# Side-chain changes in a nanobody modelled against SinR

The target was the bacterial HTH-type transcriptional regulator SinR: MVRKSSDSLRTVLAENIKTFRREKGFSQEELAERCGLHRTYIGSVERHERNVTLSTLEVLASTLGVTVPELLTERESPSNNEQMGKLE

The starting nanobody, numbered sequentially along its chain, was: QLQLVESGGGLVQAGGSMRLSCAASGSFDEYVDGWHRQAPGKQRELVAAILDSFTYYDDSVKGRFTISRDNTKNTVYLQMNSLKVEDTAVYYCARVEFTSEGINQYWGQGTQVTVSS

Predicted structure:
């Protein structure tokens, strides 16, 4: 079975870029400057509003010190927020 | 529509070797191919990936697994050597395609690899 999951992949990409950017201590503006991109571009990607080309993704990965496959793969993270709703 | 079909899985003794194949249908401009695996009770994890400029391997498989691509057959391979019981999982090939309409990820059906001690 072949699955198409473009919405899910945009979410994965956005969360990974945000995570790795914050690990480097970069603002969106700083990441954009280092990649040669407009600052609003980074914001749009992180808000799931823009498709990224492979060439742009390669620049982002290089700037963030990671690989393209790492940007495209859901990261394991501790998430216990689903249980927080038990508090009235 | 893109289809991905895995083959080559099965039962193998620890220390043995196995090659997985993933045949893709259709034509492609820009894409990243990968192999993922899911062991019982665990999340699916990226094992290896390949694109024109480089290859990627998870640390747990470096030096033992090799990903390769034959563009004339539109097929991606995973050569697995020095297999361990911990490599037992369902292995899925995946392709991420970059188009003007978006970034699309496609999965094969999966093939079982069982490594016995």
């Amino acid at each position: 079975m072949v699955r198409k999951s473009s919405d899910s992949l945009r979410t994965v990409l956005a969360e990974n870029i945000k995570t790795f950017r914050r690990e480097k201590g970069f603002s969106q503006e700083e990441l954009a400057e280092r990649c040669g991109l407009h600052r609003t571009y980074i914001g749009s990607v992180e808000r799931h509003e823009r498709n990224v080309t492979l060439s742009t993704l390669e620049v982002l990965a290089s700037t963030l010190g990671v690989t393209v496959p790492e940007l495209l793969t859901e990261r394991e993270s501790p998430s216990n927020n689903e249980q927080m709703g038990k508090l009235e | 529509q893109l289809q991905l079909v895995e083959s080559g899985g099965g039962l193998v003794q620890a220390g043995g070797s196995m090659r997985l194949s993933c045949a893709a249908s259709g034509s492609f401009d820009e894409y990243v191919d990968g192999w993922h695996r899911q062991a019982p009770g665990k999340q699916r994890e990226l094992v290896a990936a390949i694109l024109d400029s480089f290859t990627y391997y998870d640390d747990s498989v470096k030096g033992r697994f090799t990903i390769s691509r034959d563009n004339t057959k539109n097929t991606v391979y995973l050569q697995m050597n020095s297999l361990k019981v911990e490599d037992t999982a369902v292995y899925y090939c995946a392709r991420v395609e970059f188009t003007s309409e978006g970034i699309n990820q496609y999965w094969g059906q999966g093939t079982q690899v069982t490594v016995s001690s």

All structures and binding outcomes described here were computed, not measured.

## Variant 1

The binder bearing V to F at position 96 and Y to Q at position 106 was predicted to stick far worse than its parent, the starting design. In the parent's CDR3, V96 had rested against target L9 and L72, and Y106 against target R3. The variant could not be placed reliably on SinR. Phenylalanine may have crowded the two leucines, but neither mutation was tested alone.

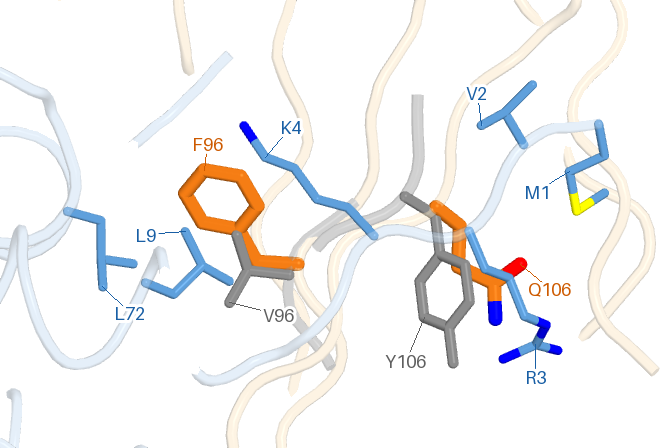
Binder mutations V to F at position 96 and Y to Q at position 106, with old side chains gray, new ones orange, and target residues, including R3, L9 and L72, blue. These views use one predicted model apiece and draw its polar contacts as dashes; the text follows the consensus of the predictions, so the two can differ.

## Variant 2

Against the target, the form with E to L at position 30 performed far worse than the parent in the predictions. E30, in CDR1, had lain against target L54. Leucine might seem a natural partner for another leucine, yet no dependable binding arrangement emerged, suggesting that glutamate supplied something besides nonpolar contact.

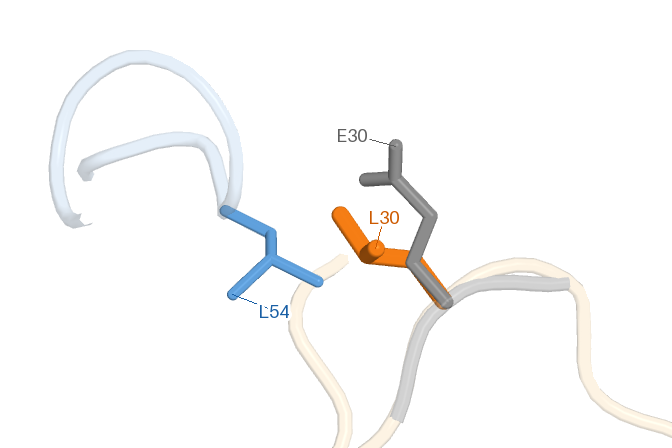
E to L at binder position 30, laid onto the parent's pose beside target L54.

## Variant 3

In terms of predicted binding, E to F at position 30 was a large step backward from the parent. An aromatic ring replaced the CDR1 glutamate beside target L54, and the binder's placement again became uncertain. Two differently shaped hydrophobic residues had now fared badly, which pointed to a role for the polar carboxylate.

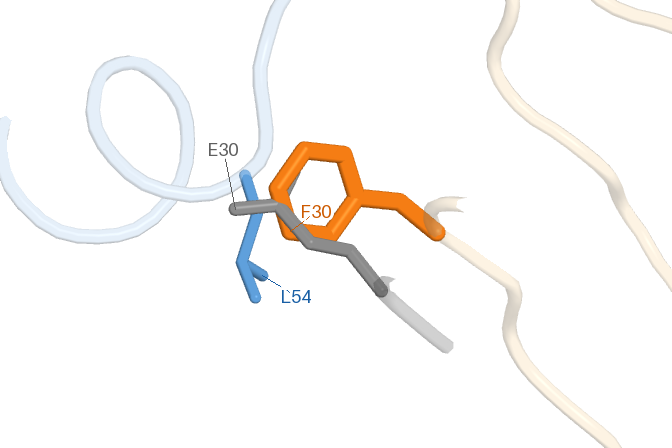
E to F at binder position 30, shown with target L54.

## Variant 4

With L to G at position 51 on the binder, predicted binding went up relative to the parent. L51, in CDR2, had leaned on target P69, whereas glycine only grazed target E58. Elsewhere, binder E30 gained a hydrogen bond to the backbone of target L54, binder V32 met that same leucine, and binder S53 formed a hydrogen bond to target E58. Binder L46, A49 and F54 lost contacts with target T73, P69 and T67, respectively.

Removing the side chain probably gave the loops room or flexibility to settle differently. This variant became the parent.

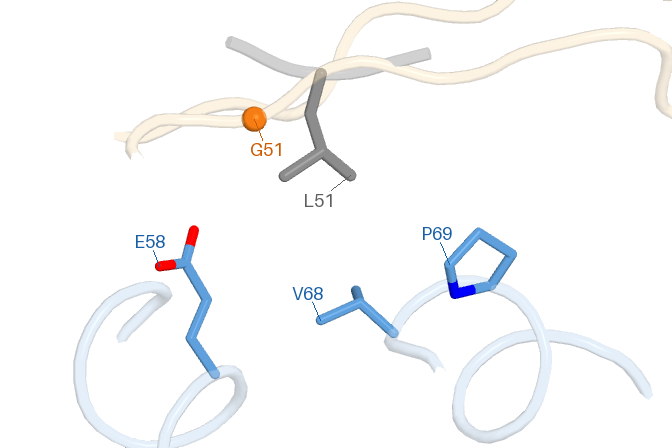
L to G at binder position 51, with target E58, V68 and P69.

## Variant 5

Checked in silico, F to Y at position 54 looked like a major downgrade from the new parent. The CDR2 phenylalanine had touched target E58, V68 and P69; tyrosine kept only the last two. The hydrogen bonds just gained by binder E30 and S53 disappeared, while contacts formed elsewhere, including binder Q43 with target E76. Accommodating one extra hydroxyl apparently disturbed the wider interface.

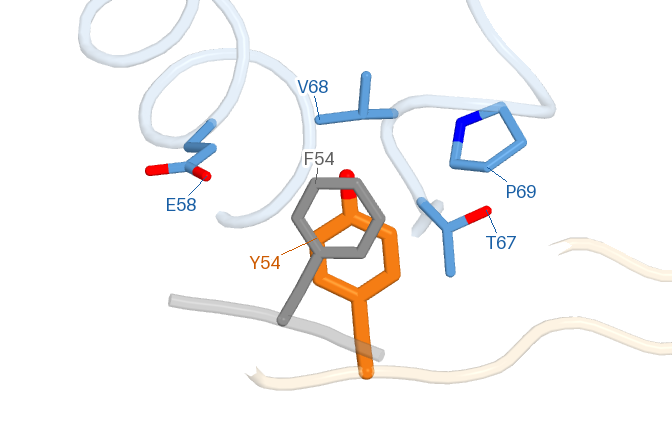
F to Y at binder position 54, with target E58, T67, V68 and P69.

## Variant 6

The binder carrying I to S at position 103 and Q to D at position 105 was predicted to hold the target far more weakly than the parent. In CDR3, I103 had packed against target L9, while Q105 only brushed target S6 and L9. No trustworthy complex was obtained. Loss of isoleucine's hydrophobic surface was a plausible cause, though the added charge could also have mattered.

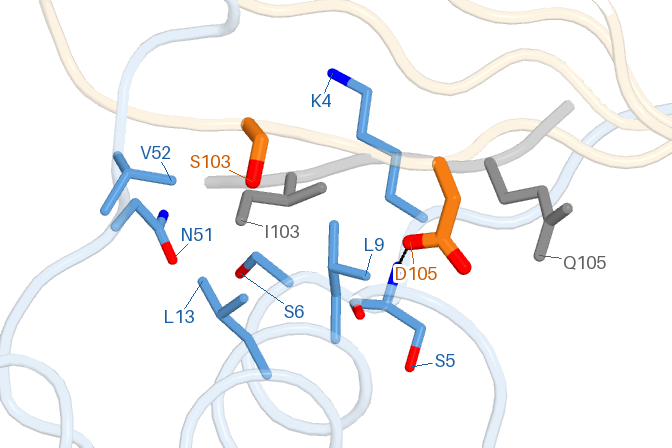
I to S at binder position 103 and Q to D at position 105, with target residues including S6, L9 and N51.

## Variant 7

The form with V to I at position 32 and F to V at position 98 performed far worse against the modelled target than the parent. V32 in CDR1 had contacted target L54, and F98 in CDR3 had reached target L54, L57 and L72. The variant had no reliable placement. Valine was probably too short to span those three leucines, although crowding by the larger I32 could not be excluded.

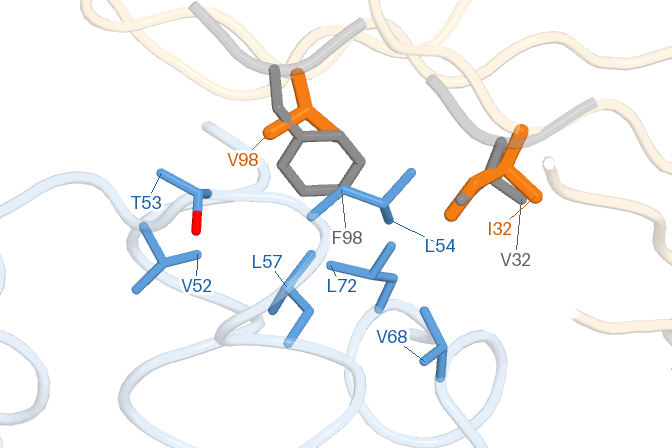
V to I at binder position 32 and F to V at position 98, with target residues including L54, L57 and L72.

## Variant 8

For computed binding, N to P at position 104 was neither a gain nor a loss relative to the parent. This CDR3 asparagine had skimmed target S6 and L9, and proline made no lasting contact. Binder F98 and I103 picked up contacts with target V52 and N51, respectively, without evident benefit. The mutation was not kept.

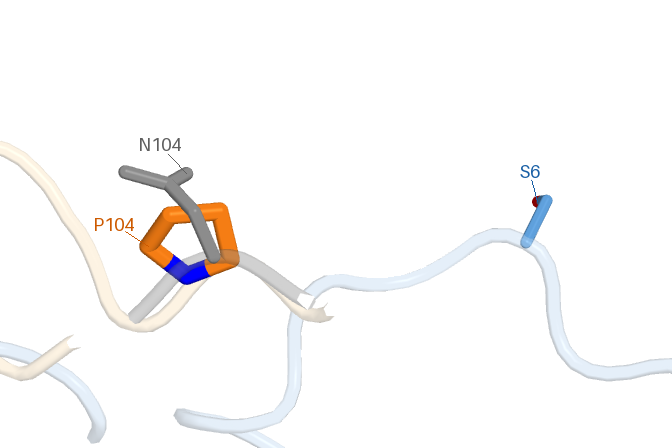
N to P at binder position 104, shown with target S6.

## Variant 9

With E to D at position 101, predicted binding stayed flat against the parent. E101 in CDR3 had lightly touched target R10 and N51; aspartate did likewise and also brushed target S6. Shortening a loosely engaged side chain while preserving its charge seemed to matter little, and the parent was retained.

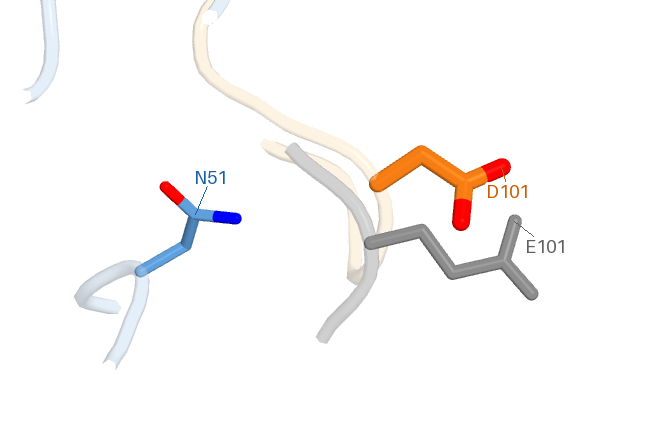
E to D at binder position 101, shown with target N51.

## Variant 10

Evaluated computationally, F to T at position 98 looked like a severe downgrade from the parent. Without the ring that had met target L54, L57 and L72, the binder found no convincing position. Threonine is small and partly polar, presumably a poor match for this hydrophobic patch. Here, unlike in variant 7, the damage could be assigned to position 98 alone.

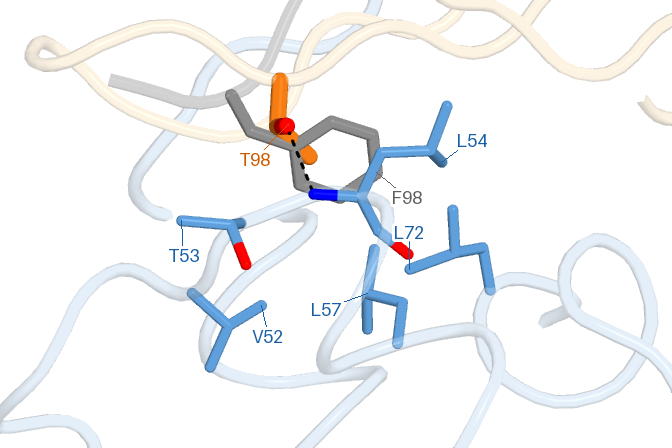
F to T at binder position 98, with target residues including L54, L57 and L72.

## Variant 11

The binder bearing G to R at position 51 was expected to stick less well than the parent. Where glycine had grazed target E58, arginine lay against target L54. The binder shifted, losing the contact between its F54 and target E58 and the backbone hydrogen bond between its S100 and target N51. Both leucine and arginine trailed glycine, suggesting that bulk here hindered the fit of other residues.

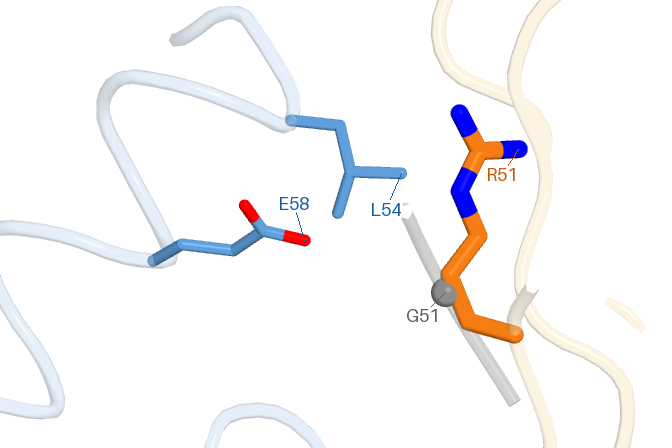
G to R at binder position 51, with target L54 and E58.

## Variant 12

Against the target, the form with Y to F at position 31 was predicted to perform on a par with the parent. Either CDR1 ring made only glancing contact with target L54, so the hydroxyl appeared dispensable. An added contact between binder F98 and target V52 brought no clear advantage, and Y31 stayed.

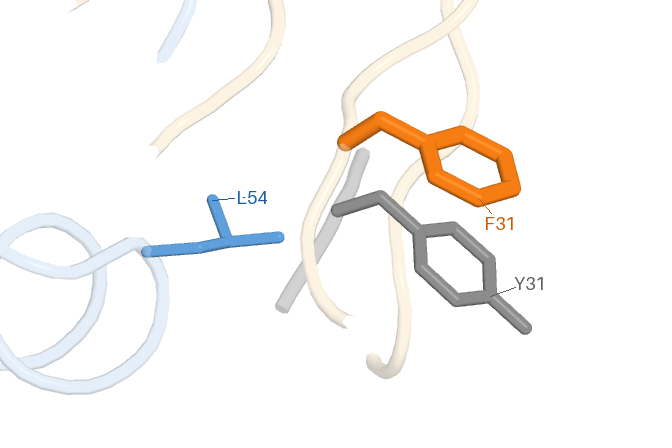
Y to F at binder position 31, shown with target L54.

## Variant 13

In terms of modelled binding, D to M at position 52 was an improvement over the parent. The CDR2 aspartate had made a backbone hydrogen bond to target E58, but also held its negative charge close to that glutamate. Methionine preserved the bond and added packing against target L54 and S55. Relief of repulsion and better surface contact probably both helped. This variant became the parent.

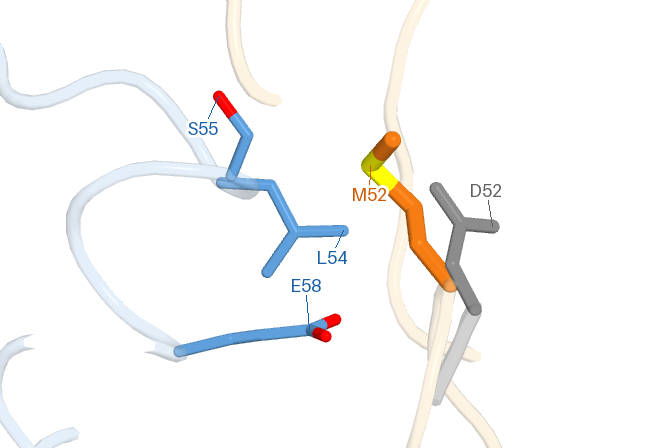
D to M at binder position 52, with target L54, S55 and E58.

## Variant 14

With E to V at position 97 and T to K at position 99 on the binder, predicted binding rose above the parent's. Both sites lay in CDR3. Position 97 had no persistent target contact before or after, and position 99 merely brushed target N51 in both forms. Binder E30, however, gained a hydrogen bond to target S55.

The local contacts did not explain the gain, which may have reflected loop shape or overall charge. Neither mutation could be credited alone, and both passed into the new parent.

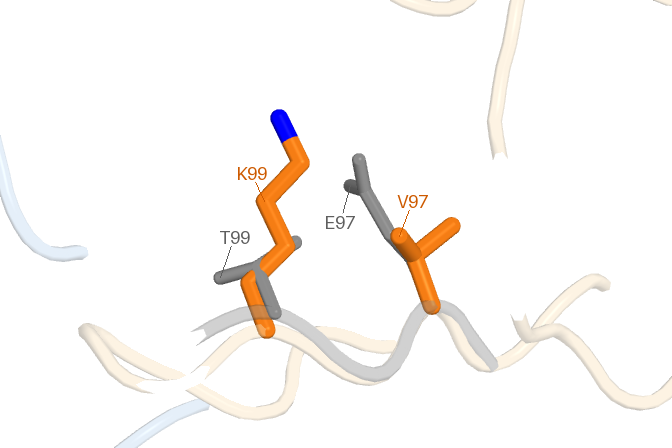
E to V at binder position 97 and T to K at position 99, with the old binder laid onto the new pose and no target residue near enough to draw.

## Variant 15

Checked in silico, S to N at position 53 together with F to M at position 98 looked like a large downgrade from the parent. In CDR2, N53 kept serine's hydrogen bonds to target E58. In CDR3, M98 retained target L54 and L57 but exchanged target L72 for V52. Binder E30 lost its hydrogen bonds to target S55, although binder N104 gained one to the backbone of target S6. The contacts cast more suspicion on methionine, without isolating it.

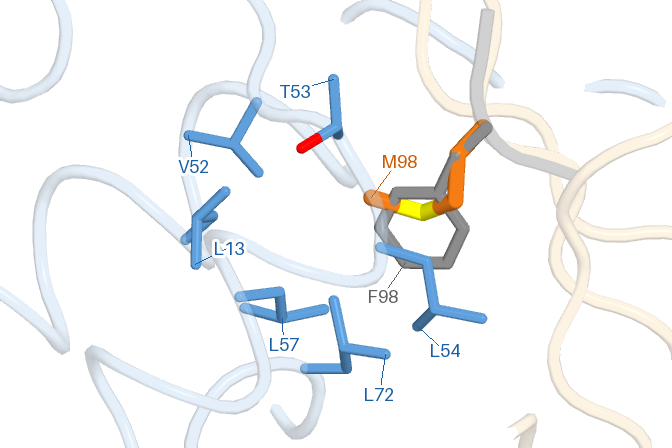
F to M at binder position 98, with target residues including V52, L54, L57 and L72.

## Variant 16

The binder bearing F to Y at position 98 was predicted to stick far worse than the parent. Phenylalanine had nestled among target L54, L57 and L72, whereas the tyrosine variant yielded no credible arrangement. An aromatic ring was therefore not sufficient. The leucine patch likely offered the hydroxyl too little room or no hydrogen-bond partner.

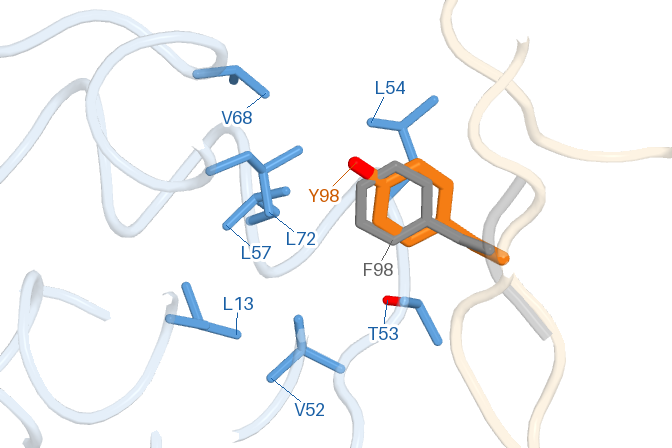
F to Y at binder position 98, with target residues including L54, L57, V68 and L72.

## Variant 17

The form with E to D at position 30 and Y to V at position 106 performed worse than the parent in the calculations. Binder D30 still touched target L54 but lacked glutamate's hydrogen bonds to the backbone of target L54 and S55 and to the S55 side chain. Binder V106 gave up tyrosine's faint contact with target R3. Aspartate probably had too little reach despite its matching charge, though the second mutation may have contributed.

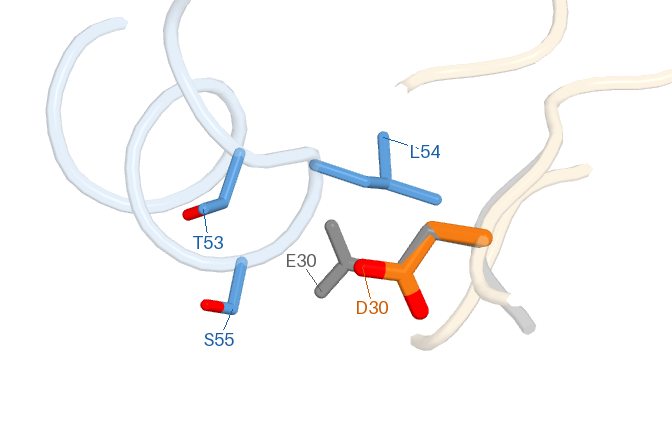
E to D at binder position 30, with target T53, L54 and S55.

## Variant 18

For predicted binding, F to L at position 98 was a long step backward from the parent. Leucine contacted target V52 and L54 but no longer reached target L57 or L72. Binder E30 also lost its hydrogen bonds to target S55, and binder V32 its contact with target L54. Hydrophobicity alone seemed insufficient: phenylalanine's shape may have both filled the patch and helped keep CDR1 seated.

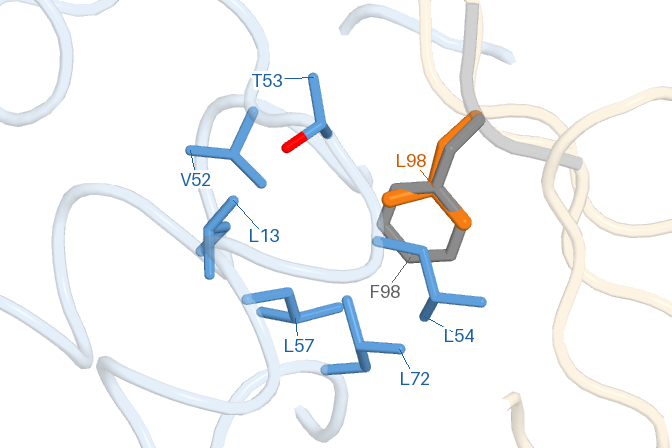
F to L at binder position 98, with target residues including V52, L54, L57 and L72.

## Variant 19

With E to Y at position 30 and S to K at position 100, computed binding fell far below the parent's. Binder Y30 stayed against target L54 but made none of glutamate's hydrogen bonds. In CDR3, K100 only grazed target N51, where serine had formed a backbone hydrogen bond. Binder M52 and Y56 also lost contact with target S55 and T67, respectively. The missing bonds plausibly explained the decline, but each mutation's share was unresolved.

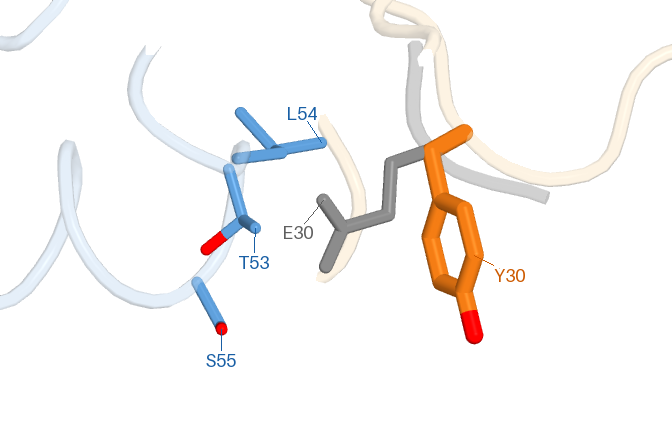
E to Y at binder position 30, with target T53, L54 and S55.

## The final design

Variant 14 was the best overall and was predicted to bind far better than the start. It carried L to G at position 51, D to M at position 52, E to V at position 97 and T to K at position 99, and its interface was modelled with confidence.

Its sequence was: QLQLVESGGGLVQAGGSMRLSCAASGSFDEYVDGWHRQAPGKQRELVAAIGMSFTYYDDSVKGRFTISRDNTKNTVYLQMNSLKVEDTAVYYCARVVFKSEGINQYWGQGTQVTVSS

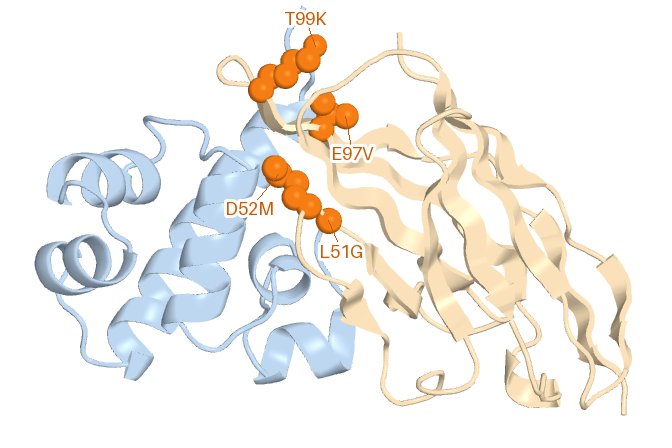
The final complex, with the target pale blue, the binder pale orange, and side chains that differ from the start as orange spheres.

## What SinR wanted from a binder

The predictions favored hydrophobic packing on a largely helical surface, supported by hydrogen bonds. Binder position 98 called for phenylalanine against target L54, L57 and L72; threonine, leucine and tyrosine each fared far worse. Binder position 30 favored glutamate, apparently for its ability to reach and hydrogen-bond to target L54 and S55.

In CDR2, the preferred combination was glycine at 51, uncharged methionine at 52, serine at 53 bonding to target E58, and phenylalanine at 54 against target E58, V68 and P69. Further packing came from binder V32 on target L54, binder L46 and Y56 around target P69, and binder I103 on target L9, while binder S100 made a backbone hydrogen bond to target N51. Binder V97 and K99 were favored as a pair, and positions 31, 101 and 104 tolerated the one substitution tried at each.

The predictions argued against bulk at binder position 51, a negative charge at 52 beside target E58, hydrophobic replacements for binder E30, and a hydroxyl on the ring of binder F54 or F98.